The target, the bacterial ribonuclease VapC: MIVADTNLLIYLYVQGDRTADSEAVLRRDATWAVPLLWRSEFRNALIGLVRKEFVQLEKAVAIVDEAERWLAGREYSVISRHVLTLAEHSGCSAYDCEFVALAQDLGVPLVTTDQRVLKAFPDLAVSPQTFLG

The starting design, a 71-residue minibinder: SHISFSGAARIFLHQQGLESSFLEILDAAGGDDEKFVEDLLAFAEEKGVSEKDYNDIEKFLRELAERRKRQ

Here is the predicted structure of the unmutated complex.
């Protein structure tokens, strides 16, 4: 099991330089967990891609429908005190610290490309490349 | 459309009610796009996916697989 950040999910559905890495992570570990915030972040990322004309709205809706079905049952709430404590100590955003808090609570790695998170939590957060070894 | 190869396959299987088969097909292909397409199409045919939907997804996935080779 891993905690996946929202960008890792986007890479699975929308072709880019990191799509291959995200697919390889999925092959290595197919059990992805996410904080409930992921829905808001995923919608926001997708509508941004729709506005830039990288994805049509119809396709963005199909992506959301499939992703929400897939991750149903592995969506978790996090404790606010835990998130705020991590954010205050690390200087990372509270949004990022929801993913960190969940990974700590589950005892699993956070797979992310966010360099600030990787630097702040080196014993917990790993890049896709490091995860794949 | 900039939908990924994996995204296109996942959406197709989900819309056919076959989404539970995606990971098995992906794992068996081991990163070989041509094998993935062949196995996905064989599975779709076995499950009675319409000829139109079969032809549409074959064309789309083969185009996306070719783009990945040229990337």
């Amino acid at each position: 099991m891993i905690v996946a950040d929202t960008n890792l999910l986007i890479y699975l559905y929308v072709q880019g330089d990191r799509t291959a890495d995200s697919e390889a992570v999925l092959r290595r570990d197919a059990t992805w967990a996410v904080p409930l915030l992921w829905r808001s972040e995923f919608r926001n990322a997708l509508i941004g891609l729709v506005r830039k004309e990288f994805v049509q709205l119809e396709k963005a809706v199909a992506i959301v429908d499939e992703a929400e079905r897939w991750l149903a049952g592995r969506e978790y709430s996090v404790i606010s005190r835990h998130v705020l404590t991590l954010a205050e100590h690390s200087g990372c955003s509270a949004y990022d610290c929801e993913f960190v808090a969940l990974a700590q609570d589950l005892g699993v790695p956070l797979v992310t490309t966010d360099q600030r998170v990787l630097k702040a939590f080196p014993d917990l957060a790993v890049s896709p490349q490091t995860f794949l070894g | 459309s900039h939908i990924s190869f994996s995204g296109a396959a996942r959406i197709f299987l989900h819309q056919q009610g076959l989404e539970s088969s995606f990971l098995e097909i992906l794992d068996a292909a081991g990163g070989d796009d041509e094998k993935f397409v062949e196995d996905l199409l064989a599975f779709a045919e076995e499950k009675g996916v319409s000829e139109k939907d079969y032809n549409d997804i074959e064309k789309f996935l083969r185009e996306l697989a070719e783009r990945r080779k040229r990337q």

The site on VapC combined exposed backbone at Leu12, Tyr13, Gln15 and Phe54 with helical surfaces bearing nonpolar residues (Leu26, Ala62, Ile63, Trp70) and charged ones (Glu23, Arg27, Lys59, Glu66, Arg69). The binder met it mainly through its N-terminal loop and first two helices.

All structures and outcomes here were computed, and none was measured. Each variant was made from, and compared with, the current lead, initially the starting design.

## Variant 1: positions 11 and 14

With phenylalanine in place of Ile11 and glutamate in place of His14, predicted binding was far weaker. In helix 1, Ile11 had rested against target Ala62 and Ile63, and His14 against target Glu66 and Arg69. No reliable pose emerged, and possible crowding by phenylalanine could not be separated from repulsion between glutamate and Glu66.

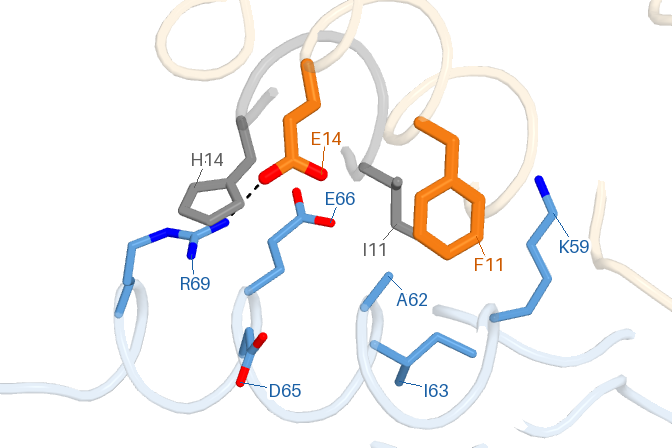
Phenylalanine 11 and glutamate 14 (orange) replace the old side chains (gray) near target Ala62, Ile63, Glu66 and Arg69 (blue). The close-ups each come from a single predicted structure, whose polar contacts are dashed; the discussion ignores those that don't recur across predictions.

## Variant 2: position 19

For leucine in place of Glu19, predicted affinity fell sharply. This helix 2 glutamate had formed a salt bridge with target Arg69, and the variant could not be placed with confidence. A nonpolar side chain probably suited these charged surroundings poorly.

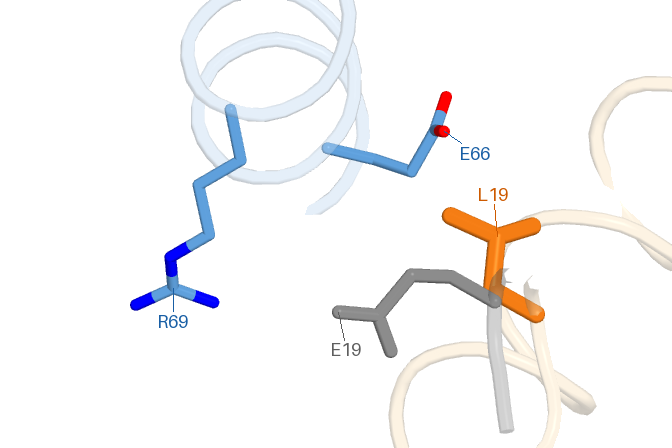
Leucine in place of Glu19, with target Glu66 and Arg69.

## Variant 3: positions 26 and 68

Carrying isoleucine in place of binder Leu26 and phenylalanine in place of Arg68, the modelled complex appeared far less stable. The leucine had touched target Leu26 and Arg27, while Arg68 in helix 4 had paired with target Glu23. The new pose was uncertain, and either mutation could have been responsible.

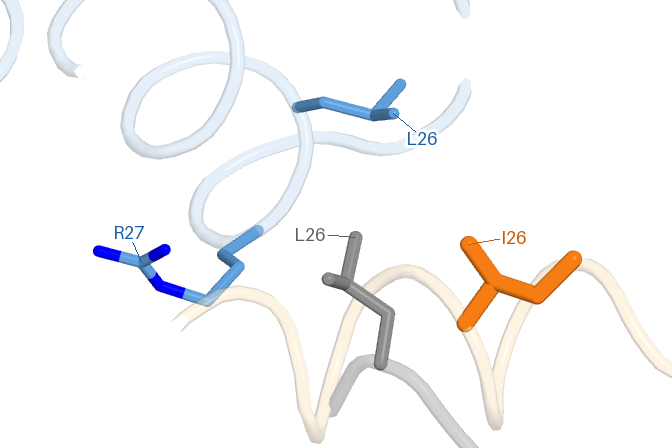
Isoleucine at binder position 26, with target Leu26 and Arg27.

## Variant 4: position 6

Binding with arginine in place of Ser6 was predicted to be much weaker. The serine, in helix 1, had hydrogen-bonded to target Glu23. No dependable pose resulted, perhaps because the long cation would also approach target Arg27.

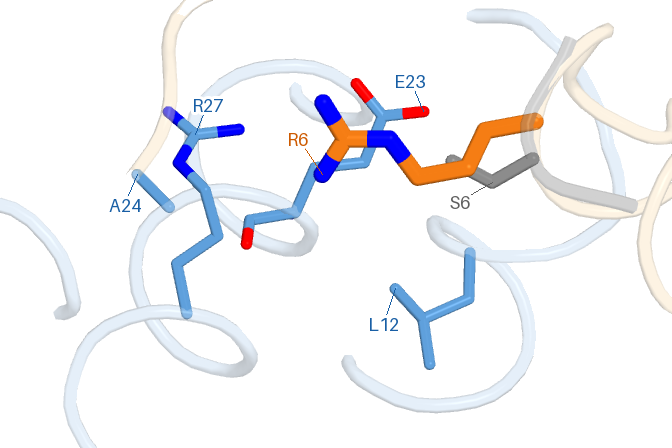
Arginine in place of Ser6, overlaid on the earlier pose, with target Glu23 and Arg27.

## Variant 5: position 1

With alanine in place of Ser1, computed affinity fell. The terminal serine had only grazed target Phe54, whereas alanine packed against it, so the contacts did not explain the loss.

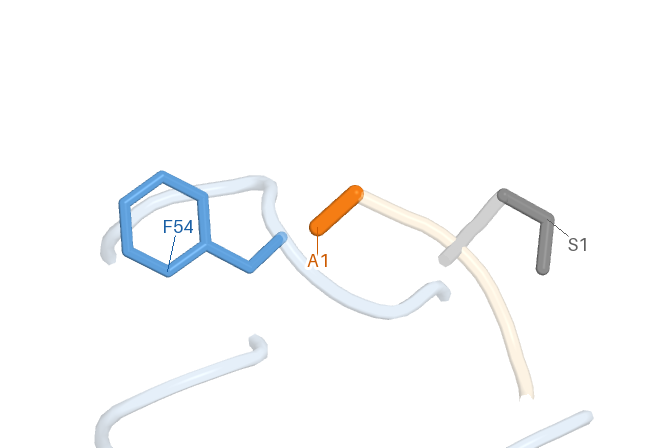
Alanine in place of Ser1 beside target Phe54, with the old binder overlaid on the new pose.

## Variant 6: position 5

With aspartate in place of Phe5, the modelled complex appeared much less stable. Phe5 had hardly reached target Gln15, yet the variant had no trustworthy pose. Aspartate may have disturbed the binder's own packing around helix 1.

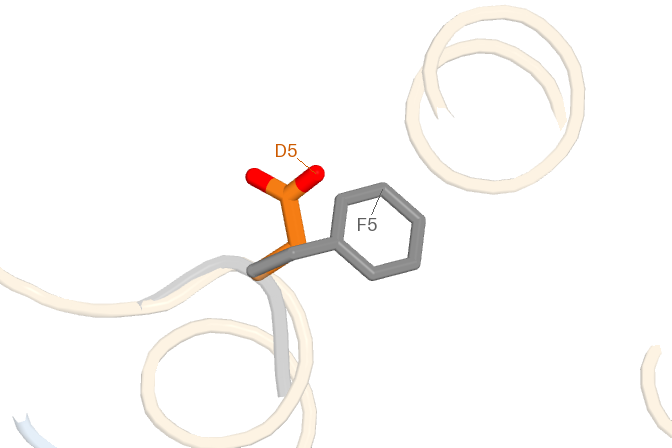
Aspartate in place of Phe5, with no target residue near enough to draw.

## Variant 7: position 26

Phenylalanine in place of binder Leu26 gave far stronger predicted binding, and this variant became the current lead. The ring kept helix 2 against target Leu26 and Arg27 and also reached target Glu23, plausibly covering more of their nonpolar carbons. Binder Ser6 gained a hydrogen bond to the backbone of target Leu12.

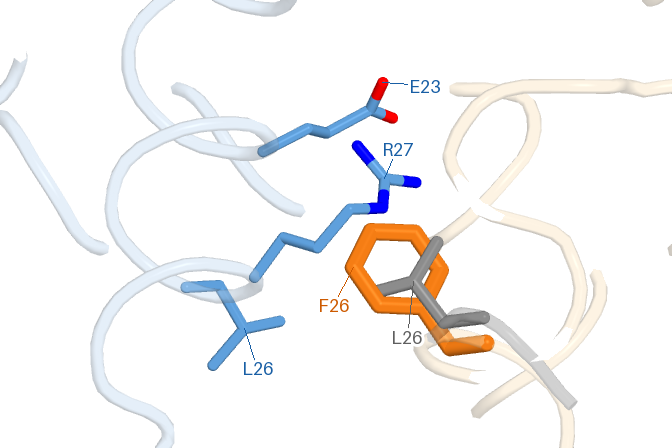
Phenylalanine at binder position 26, with target Glu23, Leu26 and Arg27.

## Variant 8: positions 14 and 19

For arginine in place of His14 with methionine in place of Glu19, predicted affinity fell. Arginine formed a salt bridge with target Glu66 but sat near the positive target Arg69, which lost its pairing with binder residue 19. Either change could have upset the local charge balance.

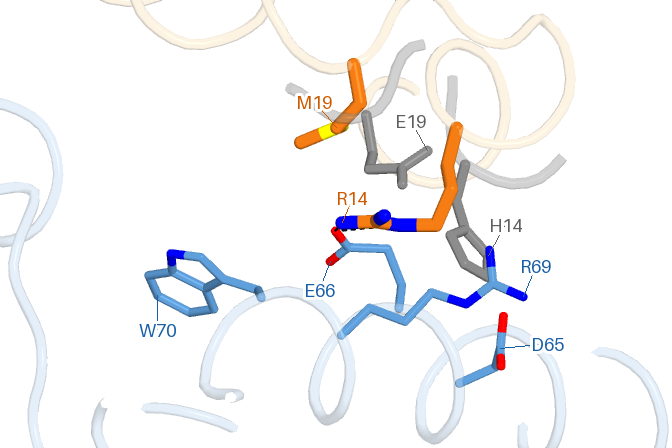
Arginine 14 and methionine 19 on the binder, with target Asp65, Glu66 and Arg69.

## Variant 9: position 6

Carrying methionine in place of Ser6, the modelled complex appeared more stable, and the mutation was kept. Serine's hydrogen bonds to target Leu12 and Glu23 disappeared, while packing against Glu23 remained. A flexible nonpolar chain apparently more than repaid those bonds.

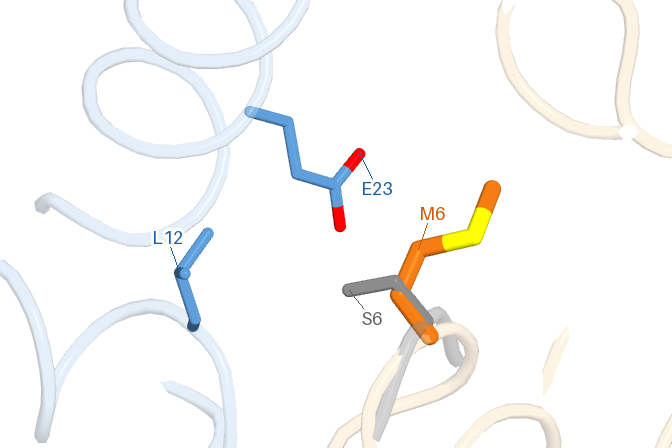
Methionine in place of Ser6, with target Leu12 and Glu23.

## Variant 10: position 14

With isoleucine in place of His14, predicted binding was far weaker. Both residues lay against target Asp65, Glu66 and Arg69, but binder Arg10 lost its hydrogen bond to target Tyr13. A branched, nonpolar side chain may have fitted this charged patch badly.

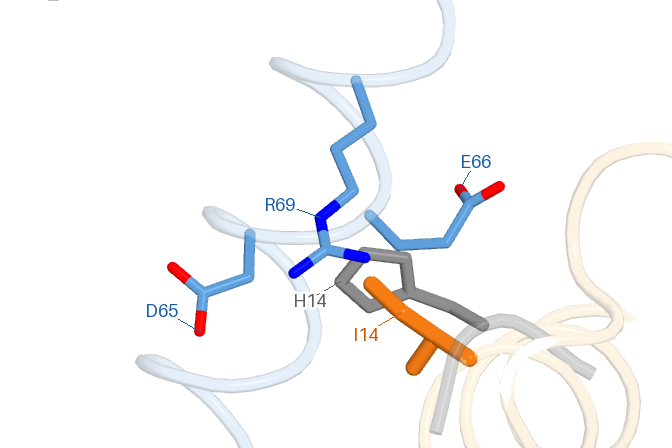
Isoleucine in place of His14, with target Asp65, Glu66 and Arg69.

## Variant 11: position 26

For isoleucine in place of Phe26, computed affinity fell steeply. Isoleucine still touched target Arg27 but no longer reached target Glu23 or Leu26, supporting the inference that the ring's breadth mattered.

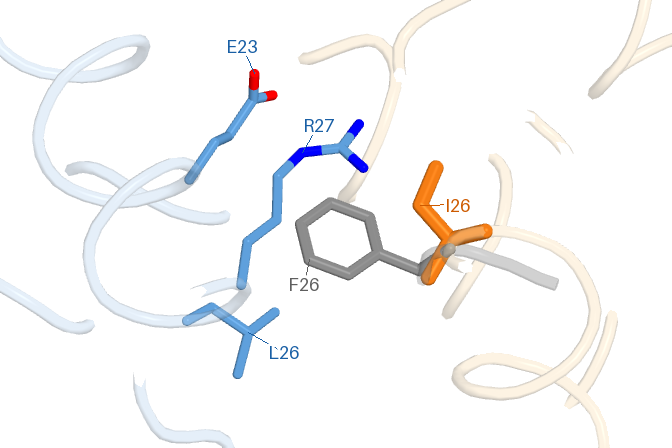
Isoleucine in place of Phe26, with target Glu23, Leu26 and Arg27.

## Variant 12: position 27

With leucine in place of Asp27, the modelled complex appeared more stable, making this the current lead. Despite its opposite charge, the helix 2 aspartate had scarcely met target Arg27. Leucine packed against that arginine, probably using its hydrocarbon stem.

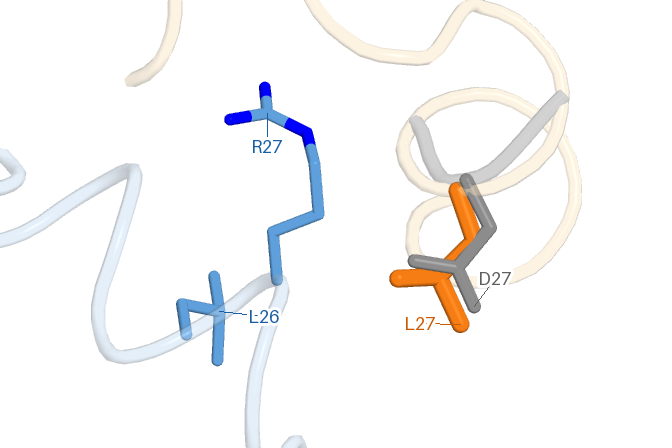
Leucine in place of Asp27, with target Leu26 and Arg27.

## Variant 13: positions 5 and 60

Leucine in place of Phe5 and glutamate in place of Phe60 gave stronger predicted binding, and both were carried forward. Residue 5 still only brushed target Gln15. Residue 60 in helix 4, previously without a lasting target contact, formed a salt bridge with target Lys59, and binder Arg68 gained a hydrogen bond to target Gln15. The bridge was a plausible cause, but neither mutation was tested alone.

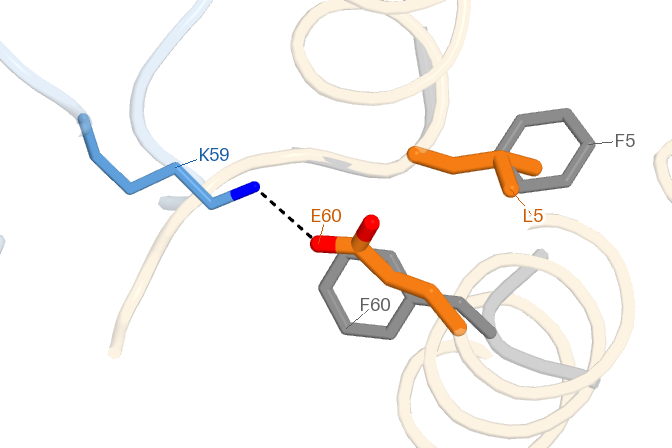
Leucine 5 and glutamate 60 on the binder, with target Lys59.

## Variant 14: position 2

For asparagine in place of His2, predicted affinity stayed about level, and the current lead was retained. Both loop residues made the same hydrogen bonds to target Gln15 and Phe54. These ran largely between backbones, which probably explained the tolerance.

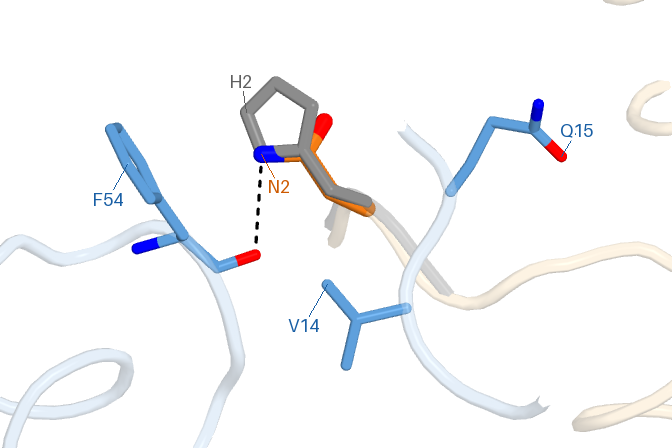
Asparagine in place of His2, with target Val14, Gln15 and Phe54.

## Variant 15: position 30

Carrying aspartate in place of Gly30, the modelled complex appeared about as stable as the current lead. This loop position only skimmed target Arg27 either way, no salt bridge formed, and glycine stayed.

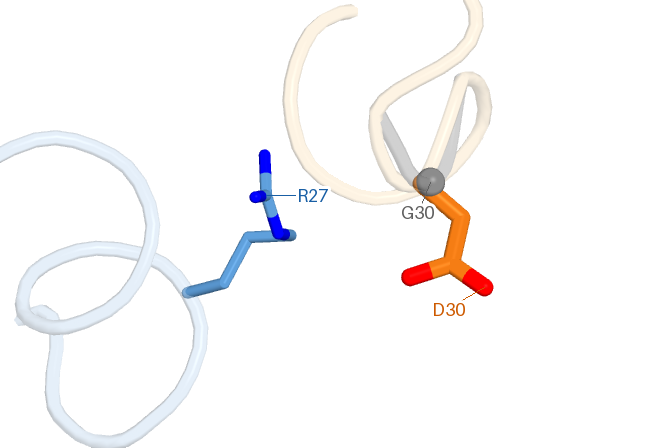
Aspartate in place of Gly30, with target Arg27.

## Variant 16: positions 5 and 14

With aspartate in place of Leu5 and tyrosine in place of His14, predicted binding was weaker. Tyrosine preserved contact with target Asp65, Glu66 and Arg69, while residue 5 lost its faint touch on target Gln15. Variant 6 cast suspicion on aspartate, though tyrosine could have contributed.

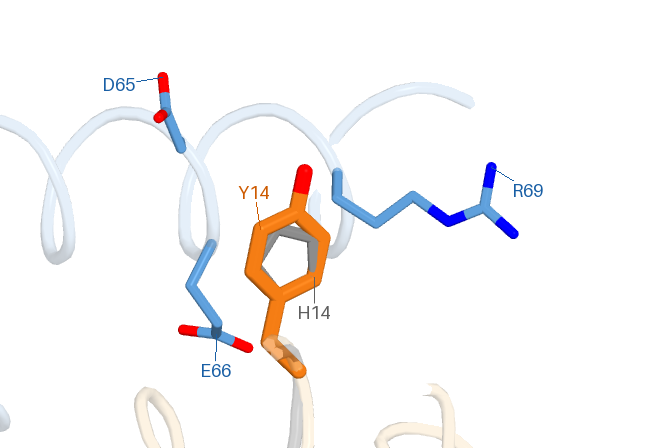
Tyrosine in place of His14, with target Asp65, Glu66 and Arg69.

## Variant 17: position 19

For aspartate in place of Glu19, computed affinity was roughly unchanged, and glutamate stayed. The shorter acid lost the salt bridge to target Arg69 and lay near the like-charged target Glu66. Set beside variants 2 and 8, this suggested that acidic or polar character mattered more than the bridge itself.

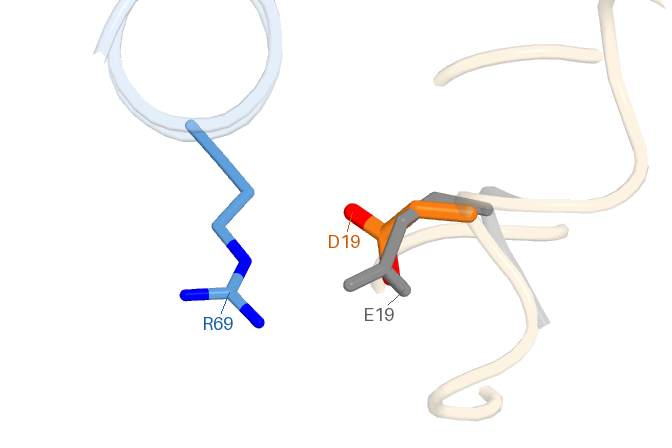
Aspartate in place of Glu19, with target Arg69.

## Variant 18: positions 6 and 10

Carrying tyrosine in place of Met6 and valine in place of Arg10, the modelled complex appeared far less stable. Tyrosine still lay against target Glu23. Valine, in helix 1, lost arginine's hydrogen bond to target Tyr13, salt bridge with Glu66 and packing against Trp70. Those losses offered a likely explanation, although the mutations were not separated.

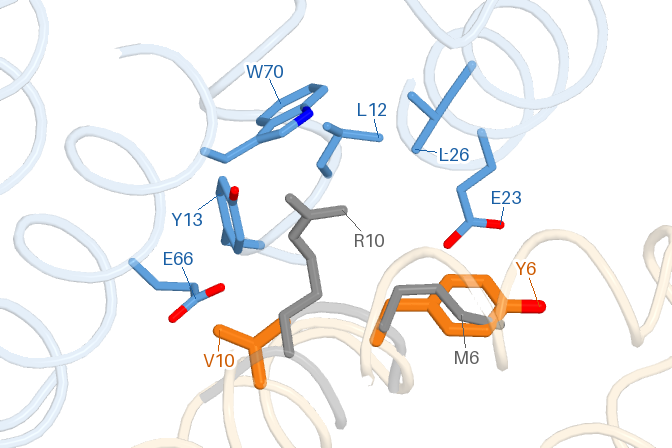
Tyrosine 6 and valine 10 on the binder, with target Tyr13, Glu23, Glu66 and Trp70.

## What the target favored

Variant 13 was the best overall, with predicted binding far stronger than at the start. It carried the new residues Leu5, Met6, Phe26, Leu27 and Glu60.

Its sequence: SHISLMGAARIFLHQQGLESSFLEIFLAAGGDDEKFVEDLLAFAEEKGVSEKDYNDIEKELRELAERRKRQ

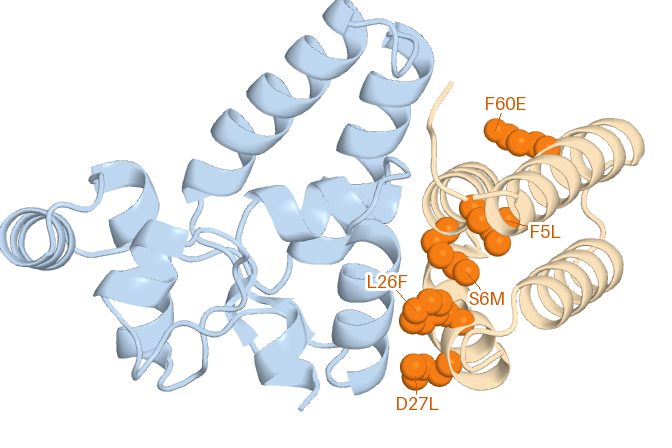
The final complex, with the target pale blue, the binder pale orange and the mutated side chains as orange spheres.

The predictions favored nonpolar packing around target Glu23, Leu26 and Arg27, supplied by an aromatic ring at binder position 26, methionine at 6 and leucine at 27. Around target Glu66 and Arg69, they favored keeping the binder polar, with Arg10, His14 and an acid at 19. The best model also held binder His2 and Ser4 against the target backbone and Ile11 against target Ala62 and Ile63, and it paired binder Glu60 and Arg68 with target Lys59 and Glu23, respectively.

Single mutations argued for avoiding alanine at binder position 1, aspartate at 5, arginine at 6, isoleucine at 14 or 26, and leucine at 19. In these predictions, a charged target residue did not always call for an opposite charge, since covering its carbon chain sometimes served better.